User: The target is the PTS IIA-like nitrogen-regulatory protein PtsN from Alkalibacterium: MDLNQPSIYASVAVEVKGSKKDVLQTVIEEVRDKSGSVFDASEVLKEVLEREALSTTGFGNGFAIPHGKSSDLSDPLVAVVKLADPVEWEAMDDEQVDILIMLIVPKEGGAQSHLKLLSQLSYNLMDEEIQNYLRKAESNEDLVSVVSGIFSGR

The starting minibinder is: MSEGSGESEEERREREIEELLELAEELVEKYKELIEKNKGGPQSRNVKFAIFLMKMVFEEFLSYLSQ

The predicted pose of the binder on its target:
Amino acid sequence: MDLNQPSIYASVAVEVKGSKKDVLQTVIEEVRDKSGSVFDASEVLKEVLEREALSTTGFGNGFAIPHGKSSDLSDPLVAVVKLADPVEWEAMDDEQVDILIMLIVPKEGGAQSHLKLLSQLSYNLMDEEIQNYLRKAESNEDLVSVVSGIFSGR
Amino acid sequence: MSEGSGESEEERREREIEELLELAEELVEKYKELIEKNKGGPQSRNVKFAIFLMKMVFEEFLSYLSQ
């Protein structure tokens, strides 16, 4: 029923050395490249970092939902990433993060899809089965399948 | 260069706000259910996570309403 389904990109076993900022930069540049350069990586990194600076998106159990806006997108975009090594995220439960689900939405006209997609993510990520599927996923296809199911209303 | 469209910018914005409020009503109901499912027992951490996630979503909602 929802016509604003996001494009979903996935990466397993991503290796990044450094801080939360280095991880975010790497992930944003990779999804920019996988999407065929549909957004400006520098703008999105700035937007995501400004959002993270207000409060962590690390909600617990090794998960974070970094998010931000793009002037270039007309449709939302999601990147689901499993890091090879966990990274400090100042998460709510004081645990490191190794699974990111990043949401990038249009800066203009993206409010409804932003709220809907972020709420679908947050609601479903409380489900232990969904967390377990993401944690056990060994391929990009597995990750896309789980996240696709979250946005299809199951 | 005037364009005779059927909807002004103010009317479009008002419709957007109404749609956001309808979505917020749906979200409140979903989070009430989520919090109820996780109350009590060894699952009390999950209530804190649910409240944190709800706060995250509503911060974005409020940001859009204040534009």

Where do they meet?

Reply: Two binder helices lie against the target. The first follows the target's helical stretch from Ala111 to Met126. The second shares that surface and also reaches the target's Arg51, His67 and loop residues such as Phe59 and Met92. All structures and binding outcomes here are computed, not measured. Each swap is compared with the reference, the best design so far.

User: What does Glu16Tyr do in the binder's first helix?

Reply: Predicted affinity holds steady. Glutamate only grazes the target's Gln112, while tyrosine rests against Ala111. Other contacts along this helix drop away, perhaps offsetting the gain. The reference stays.

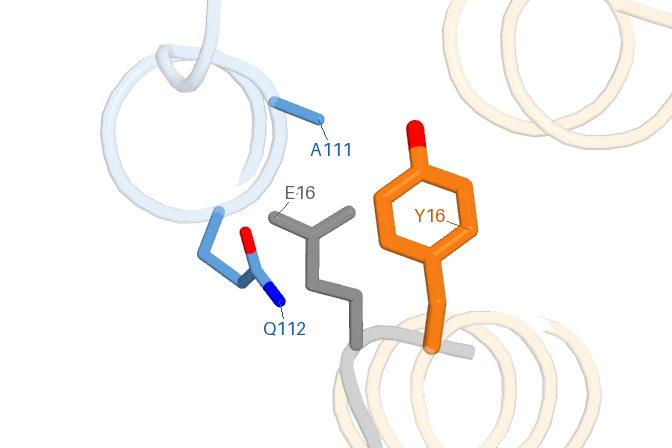
Glu16Tyr beside Ala111 and Gln112, with the old side chain gray, the new one orange and target residues blue. Dashes in these pictures mark polar contacts in a single prediction; a bond that most other predictions lack is treated as absent in the text.

User: And Glu19Gln, a turn along?

Reply: The modelled interaction is essentially unchanged, so glutamate stays. Both side chains touch and hydrogen-bond to the target's Gln112, suggesting that this contact needs no charge.

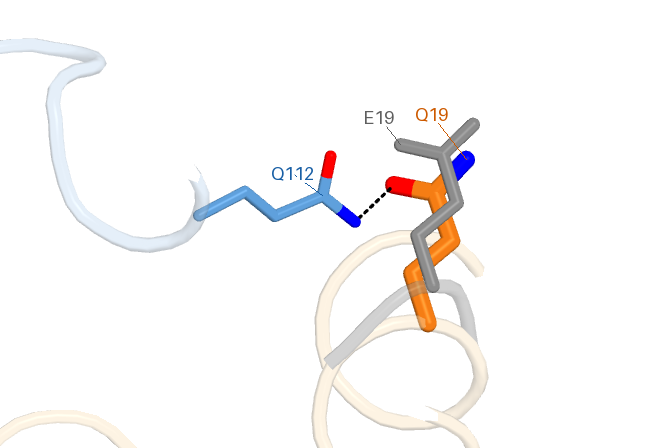
Glu19Gln with the target's Gln112.

User: What about Glu16Ile?

Reply: Predicted affinity falls, and the swap is dropped. Isoleucine finds no steady contact to replace glutamate's brush with the target's Gln112, and binder Leu23 loses the target's Lys116. Branching near the backbone may also suit the helix poorly.

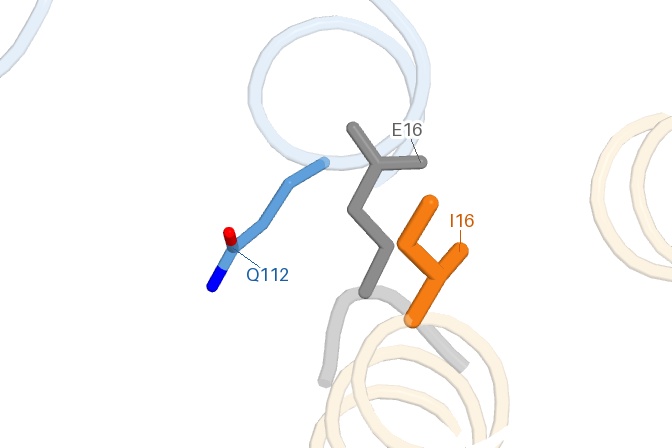
Glu16Ile with the target's Gln112.

User: How does Lys30Asn fare, further along that helix?

Reply: It is predicted to bind about as tightly. Asparagine lies against the target's Tyr123 as lysine does, so a shorter polar group seems adequate in this pose. Lysine remains.

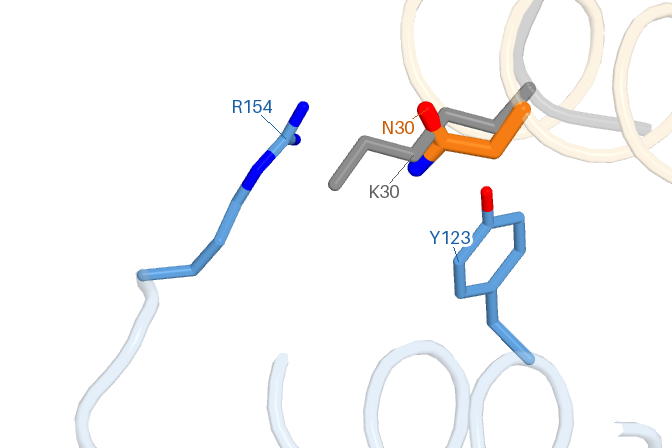
Lys30Asn with the target's Tyr123 and Arg154.

User: And Leu34Phe, near that helix's end?

Reply: The predicted effect is neutral. Leucine touches the target's Tyr123 and Met126, phenylalanine only Met126. Other binder residues trade contacts with Met126, so the ring appears merely to rearrange the packing. The reference stands.

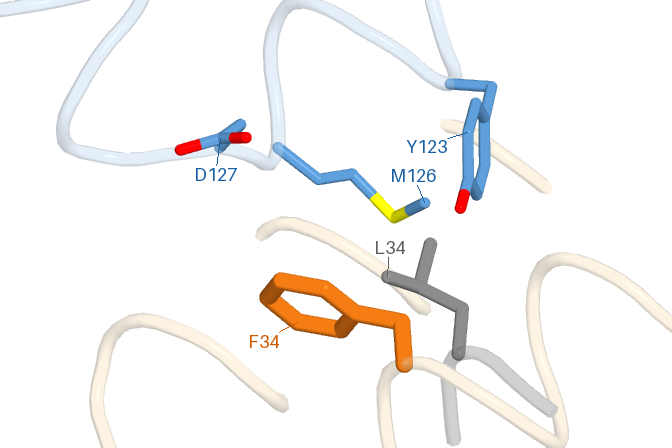
Leu34Phe with the target's Tyr123, Met126 and Asp127.

User: What happens with Phe52Asn in the second helix?

Reply: The modelled interaction gets stronger, making this the new reference. Phenylalanine sits against the target's Thr56, Phe59 and Met92. Asparagine gives up Thr56, keeps the others and hydrogen-bonds to Phe59's backbone. A small amide may suit this loop's polar backbone better, though the pose also shifts and could share the credit.

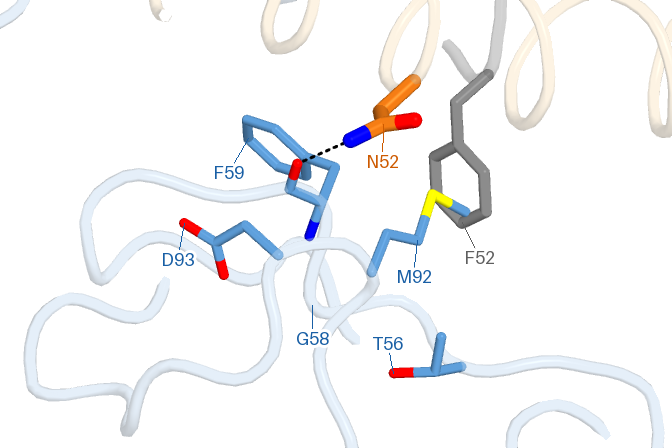
Phe52Asn with the target's Thr56, Phe59 and Met92.

User: What about Gly4Leu, in the binder's opening loop?

Reply: Predicted affinity hardly moves. Neither residue makes steady contact with the target, and glycine stays.

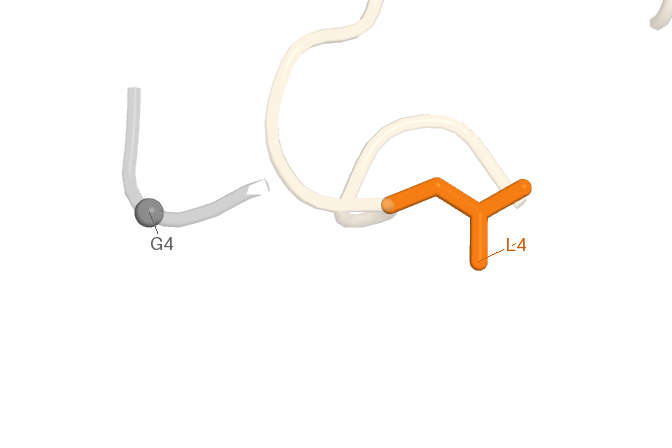
Gly4Leu, with the old binder laid onto the new pose and no target residue close enough to draw.

User: And Lys30Leu?

Reply: It is predicted to bind much more weakly and is discarded. In the current reference, lysine touches the target's Tyr123 and Met126 and forms a salt bridge with Asp127. Leucine keeps only Tyr123. Losing the charge pair probably matters; asparagine was tolerated in the earlier pose, which lacked it.

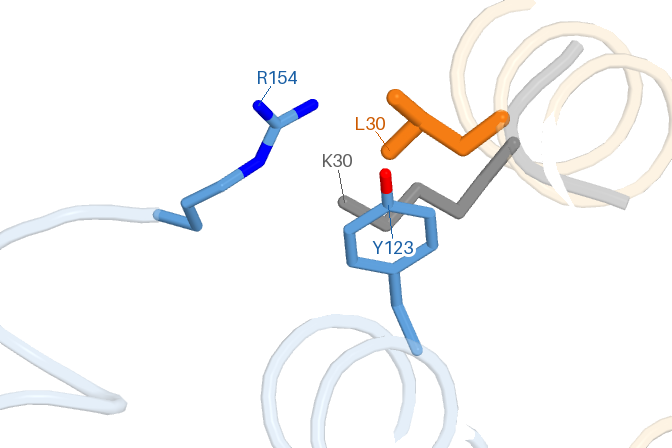
Lys30Leu with the target's Tyr123 and Arg154, the old binder laid onto the new pose.

User: How about Glu16Leu?

Reply: The predicted effect is negative, so glutamate remains. It now rests on the target's Gln112, whereas leucine only skims Leu115. With isoleucine also failing to settle and tyrosine reaching Ala111, this position may need a side chain that keeps hold of that end of the target helix.

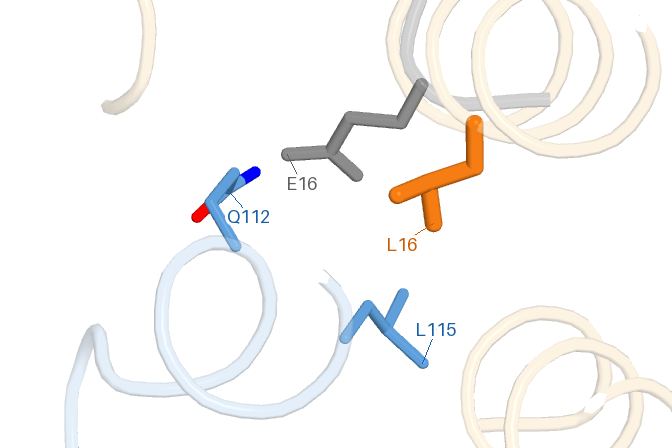
Glu16Leu with the target's Gln112 and Leu115, the old binder laid onto the new pose.

User: What does Glu60Asp do in the second helix?

Reply: Predicted affinity rises, and the swap joins Phe52Asn in the reference. Aspartate preserves glutamate's salt bridge to the target's Arg51 and hydrogen bond to His67, loses Leu115, and adds a hydrogen bond to His114. The shorter acid probably fits this polar cluster more snugly. Binder Met56 also gains a backbone hydrogen bond to Arg51, although Asn52 loses its own to the target's Phe59.

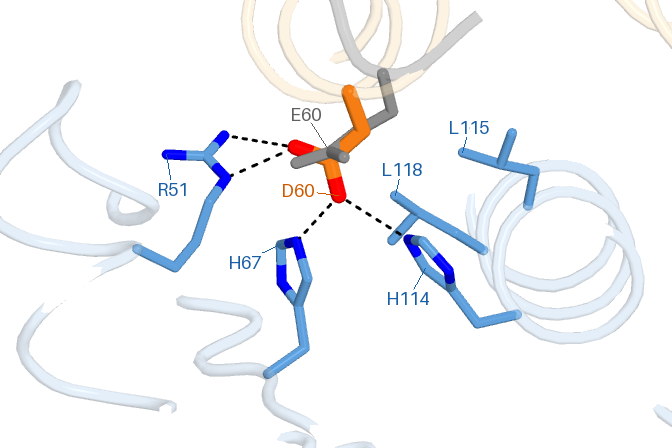
Glu60Asp with the target's Arg51, His67, His114, Leu115 and Leu118.

User: And Leu23Ile, in the first helix?

Reply: The modelled interaction gets weaker, so leucine stays. It spans the target's Lys116 and Ser119, while isoleucine touches only Lys116, and binder Leu27 loses packing too. The branch position probably limits isoleucine's reach.

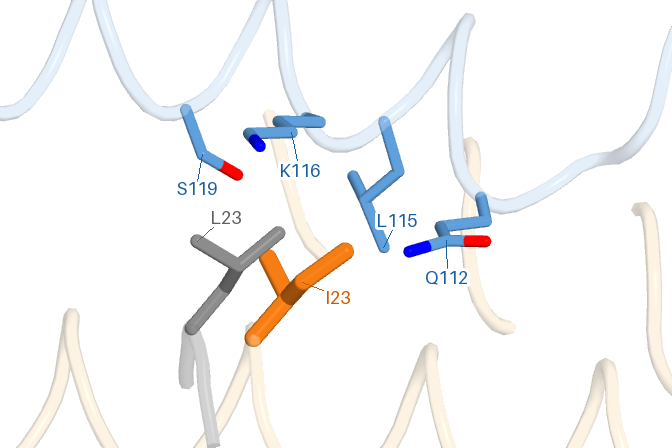
Leu23Ile with the target's Leu115, Lys116 and Ser119.

User: What about Leu53Glu, midway along the second helix?

Reply: It is computed to be strongly unfavorable and is not kept. Leucine nestles against the target's Phe59, Ser122 and Leu125. Glutamate exchanges Leu125 for Met126 but finds no salt bridge. Burying an unpaired charge in this largely hydrophobic patch is the likely cost.

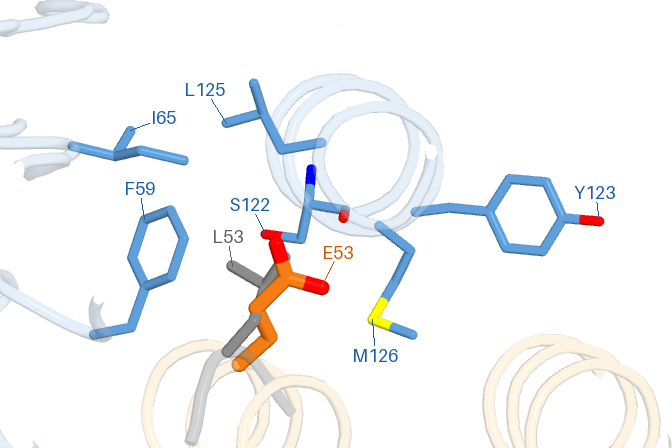
Leu53Glu with the target's Phe59, Ser122, Leu125 and Met126.

User: And Leu20Asn, in the first helix?

Reply: Predicted affinity stays about level. Both residues touch the target's Leu115, so this contact apparently does not demand a hydrophobic side chain. The reference is unchanged.

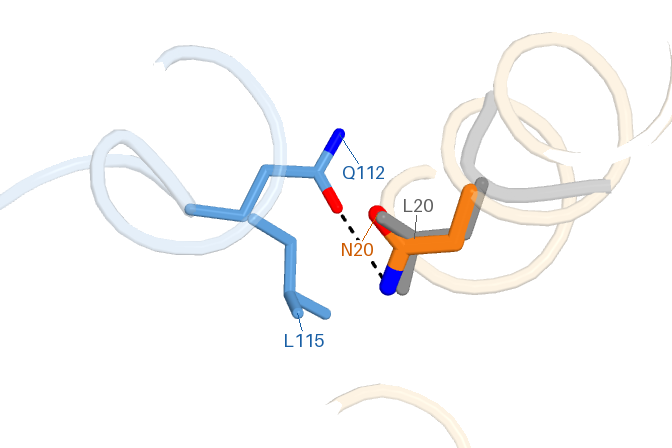
Leu20Asn with the target's Gln112 and Leu115.

User: How does Phe49Met fare in the second helix?

Reply: The design is predicted to bind more weakly, so phenylalanine remains. Its ring covers the target's Phe59, Gly60, Asn61, Phe63 and Gln131. Methionine misses Phe63 and Gln131, suggesting that a slim, flexible chain underfills the space.

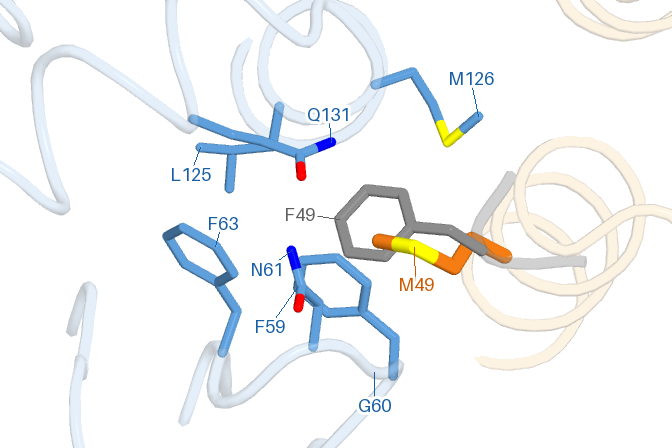
Phe49Met with the target's Phe59, Gly60, Asn61, Phe63 and Gln131.

User: What about Glu26Arg, in the first helix?

Reply: The predicted effect is positive, and the swap enters the reference. Glutamate lies against the target's Tyr123, which arginine scarcely reaches, so the contacts do not explain the gain. Reversing the charge might help near an acidic target, but that is conjecture.

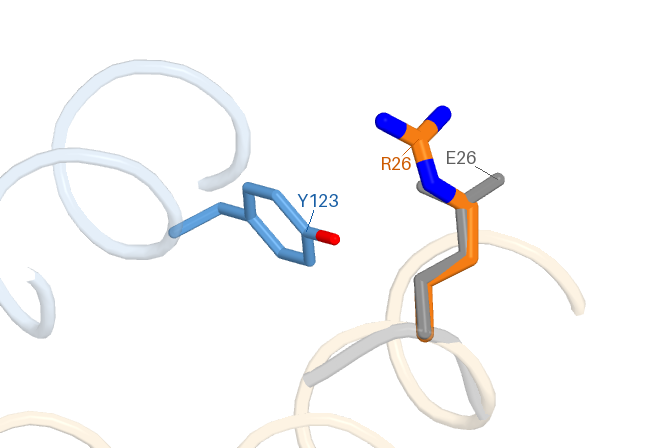
Glu26Arg with the target's Tyr123.

User: And Leu23Met?

Reply: The modelled interaction is about as strong as before, and leucine stays. Methionine keeps the target's Lys116 and Ser119 and adds Leu115. Unlike isoleucine, it preserves the reach to Ser119, which may be why it is tolerated.

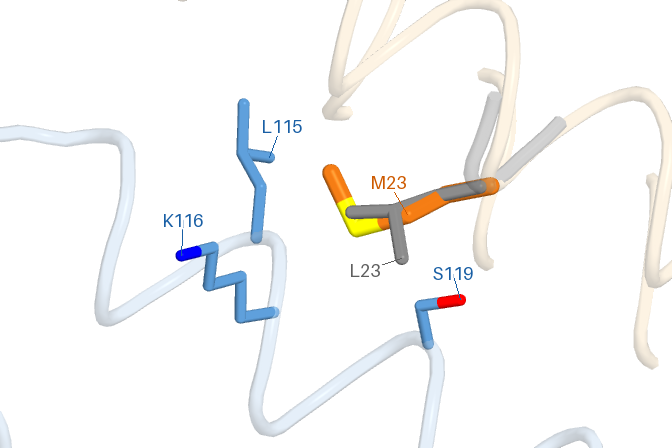
Leu23Met with the target's Leu115, Lys116 and Ser119.

User: Which design comes out best overall?

Reply: The one carrying Phe52Asn, Glu60Asp and Glu26Arg: MSEGSGESEEERREREIEELLELAERLVEKYKELIEKNKGGPQSRNVKFAINLMKMVFEDFLSYLSQ

It is predicted to bind much more tightly than the start, and its interface is modelled with confidence.

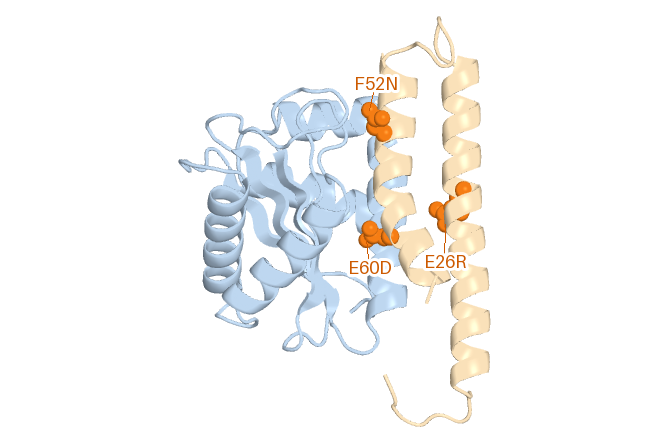
The final complex, with the target pale blue, the binder pale orange and side chains that differ from the start as orange spheres.

User: So what does this target want from a binder?

Reply: On the binder's second helix, the predictions favor an aromatic ring at 49 against the target's Phe59 and Phe63, and a hydrophobic residue at 53 beside Leu125. They prefer asparagine to phenylalanine at 52, and a short acid at 60 to engage the target's Arg51, His67 and His114.

On the first helix, they favor leucine or methionine at 23, reaching the target's Lys116 and Ser119. Lysine suits 30, near the target's Tyr123 and Met126, although its salt bridge is absent from the final model. Arginine is preferred at 26 for unclear reasons. Binder positions 4, 19, 20 and 34 tolerate the alternatives tried.

The predictions argue against an acid at 53, methionine at 49, leucine at 30, isoleucine at 23, and either leucine or isoleucine at 16.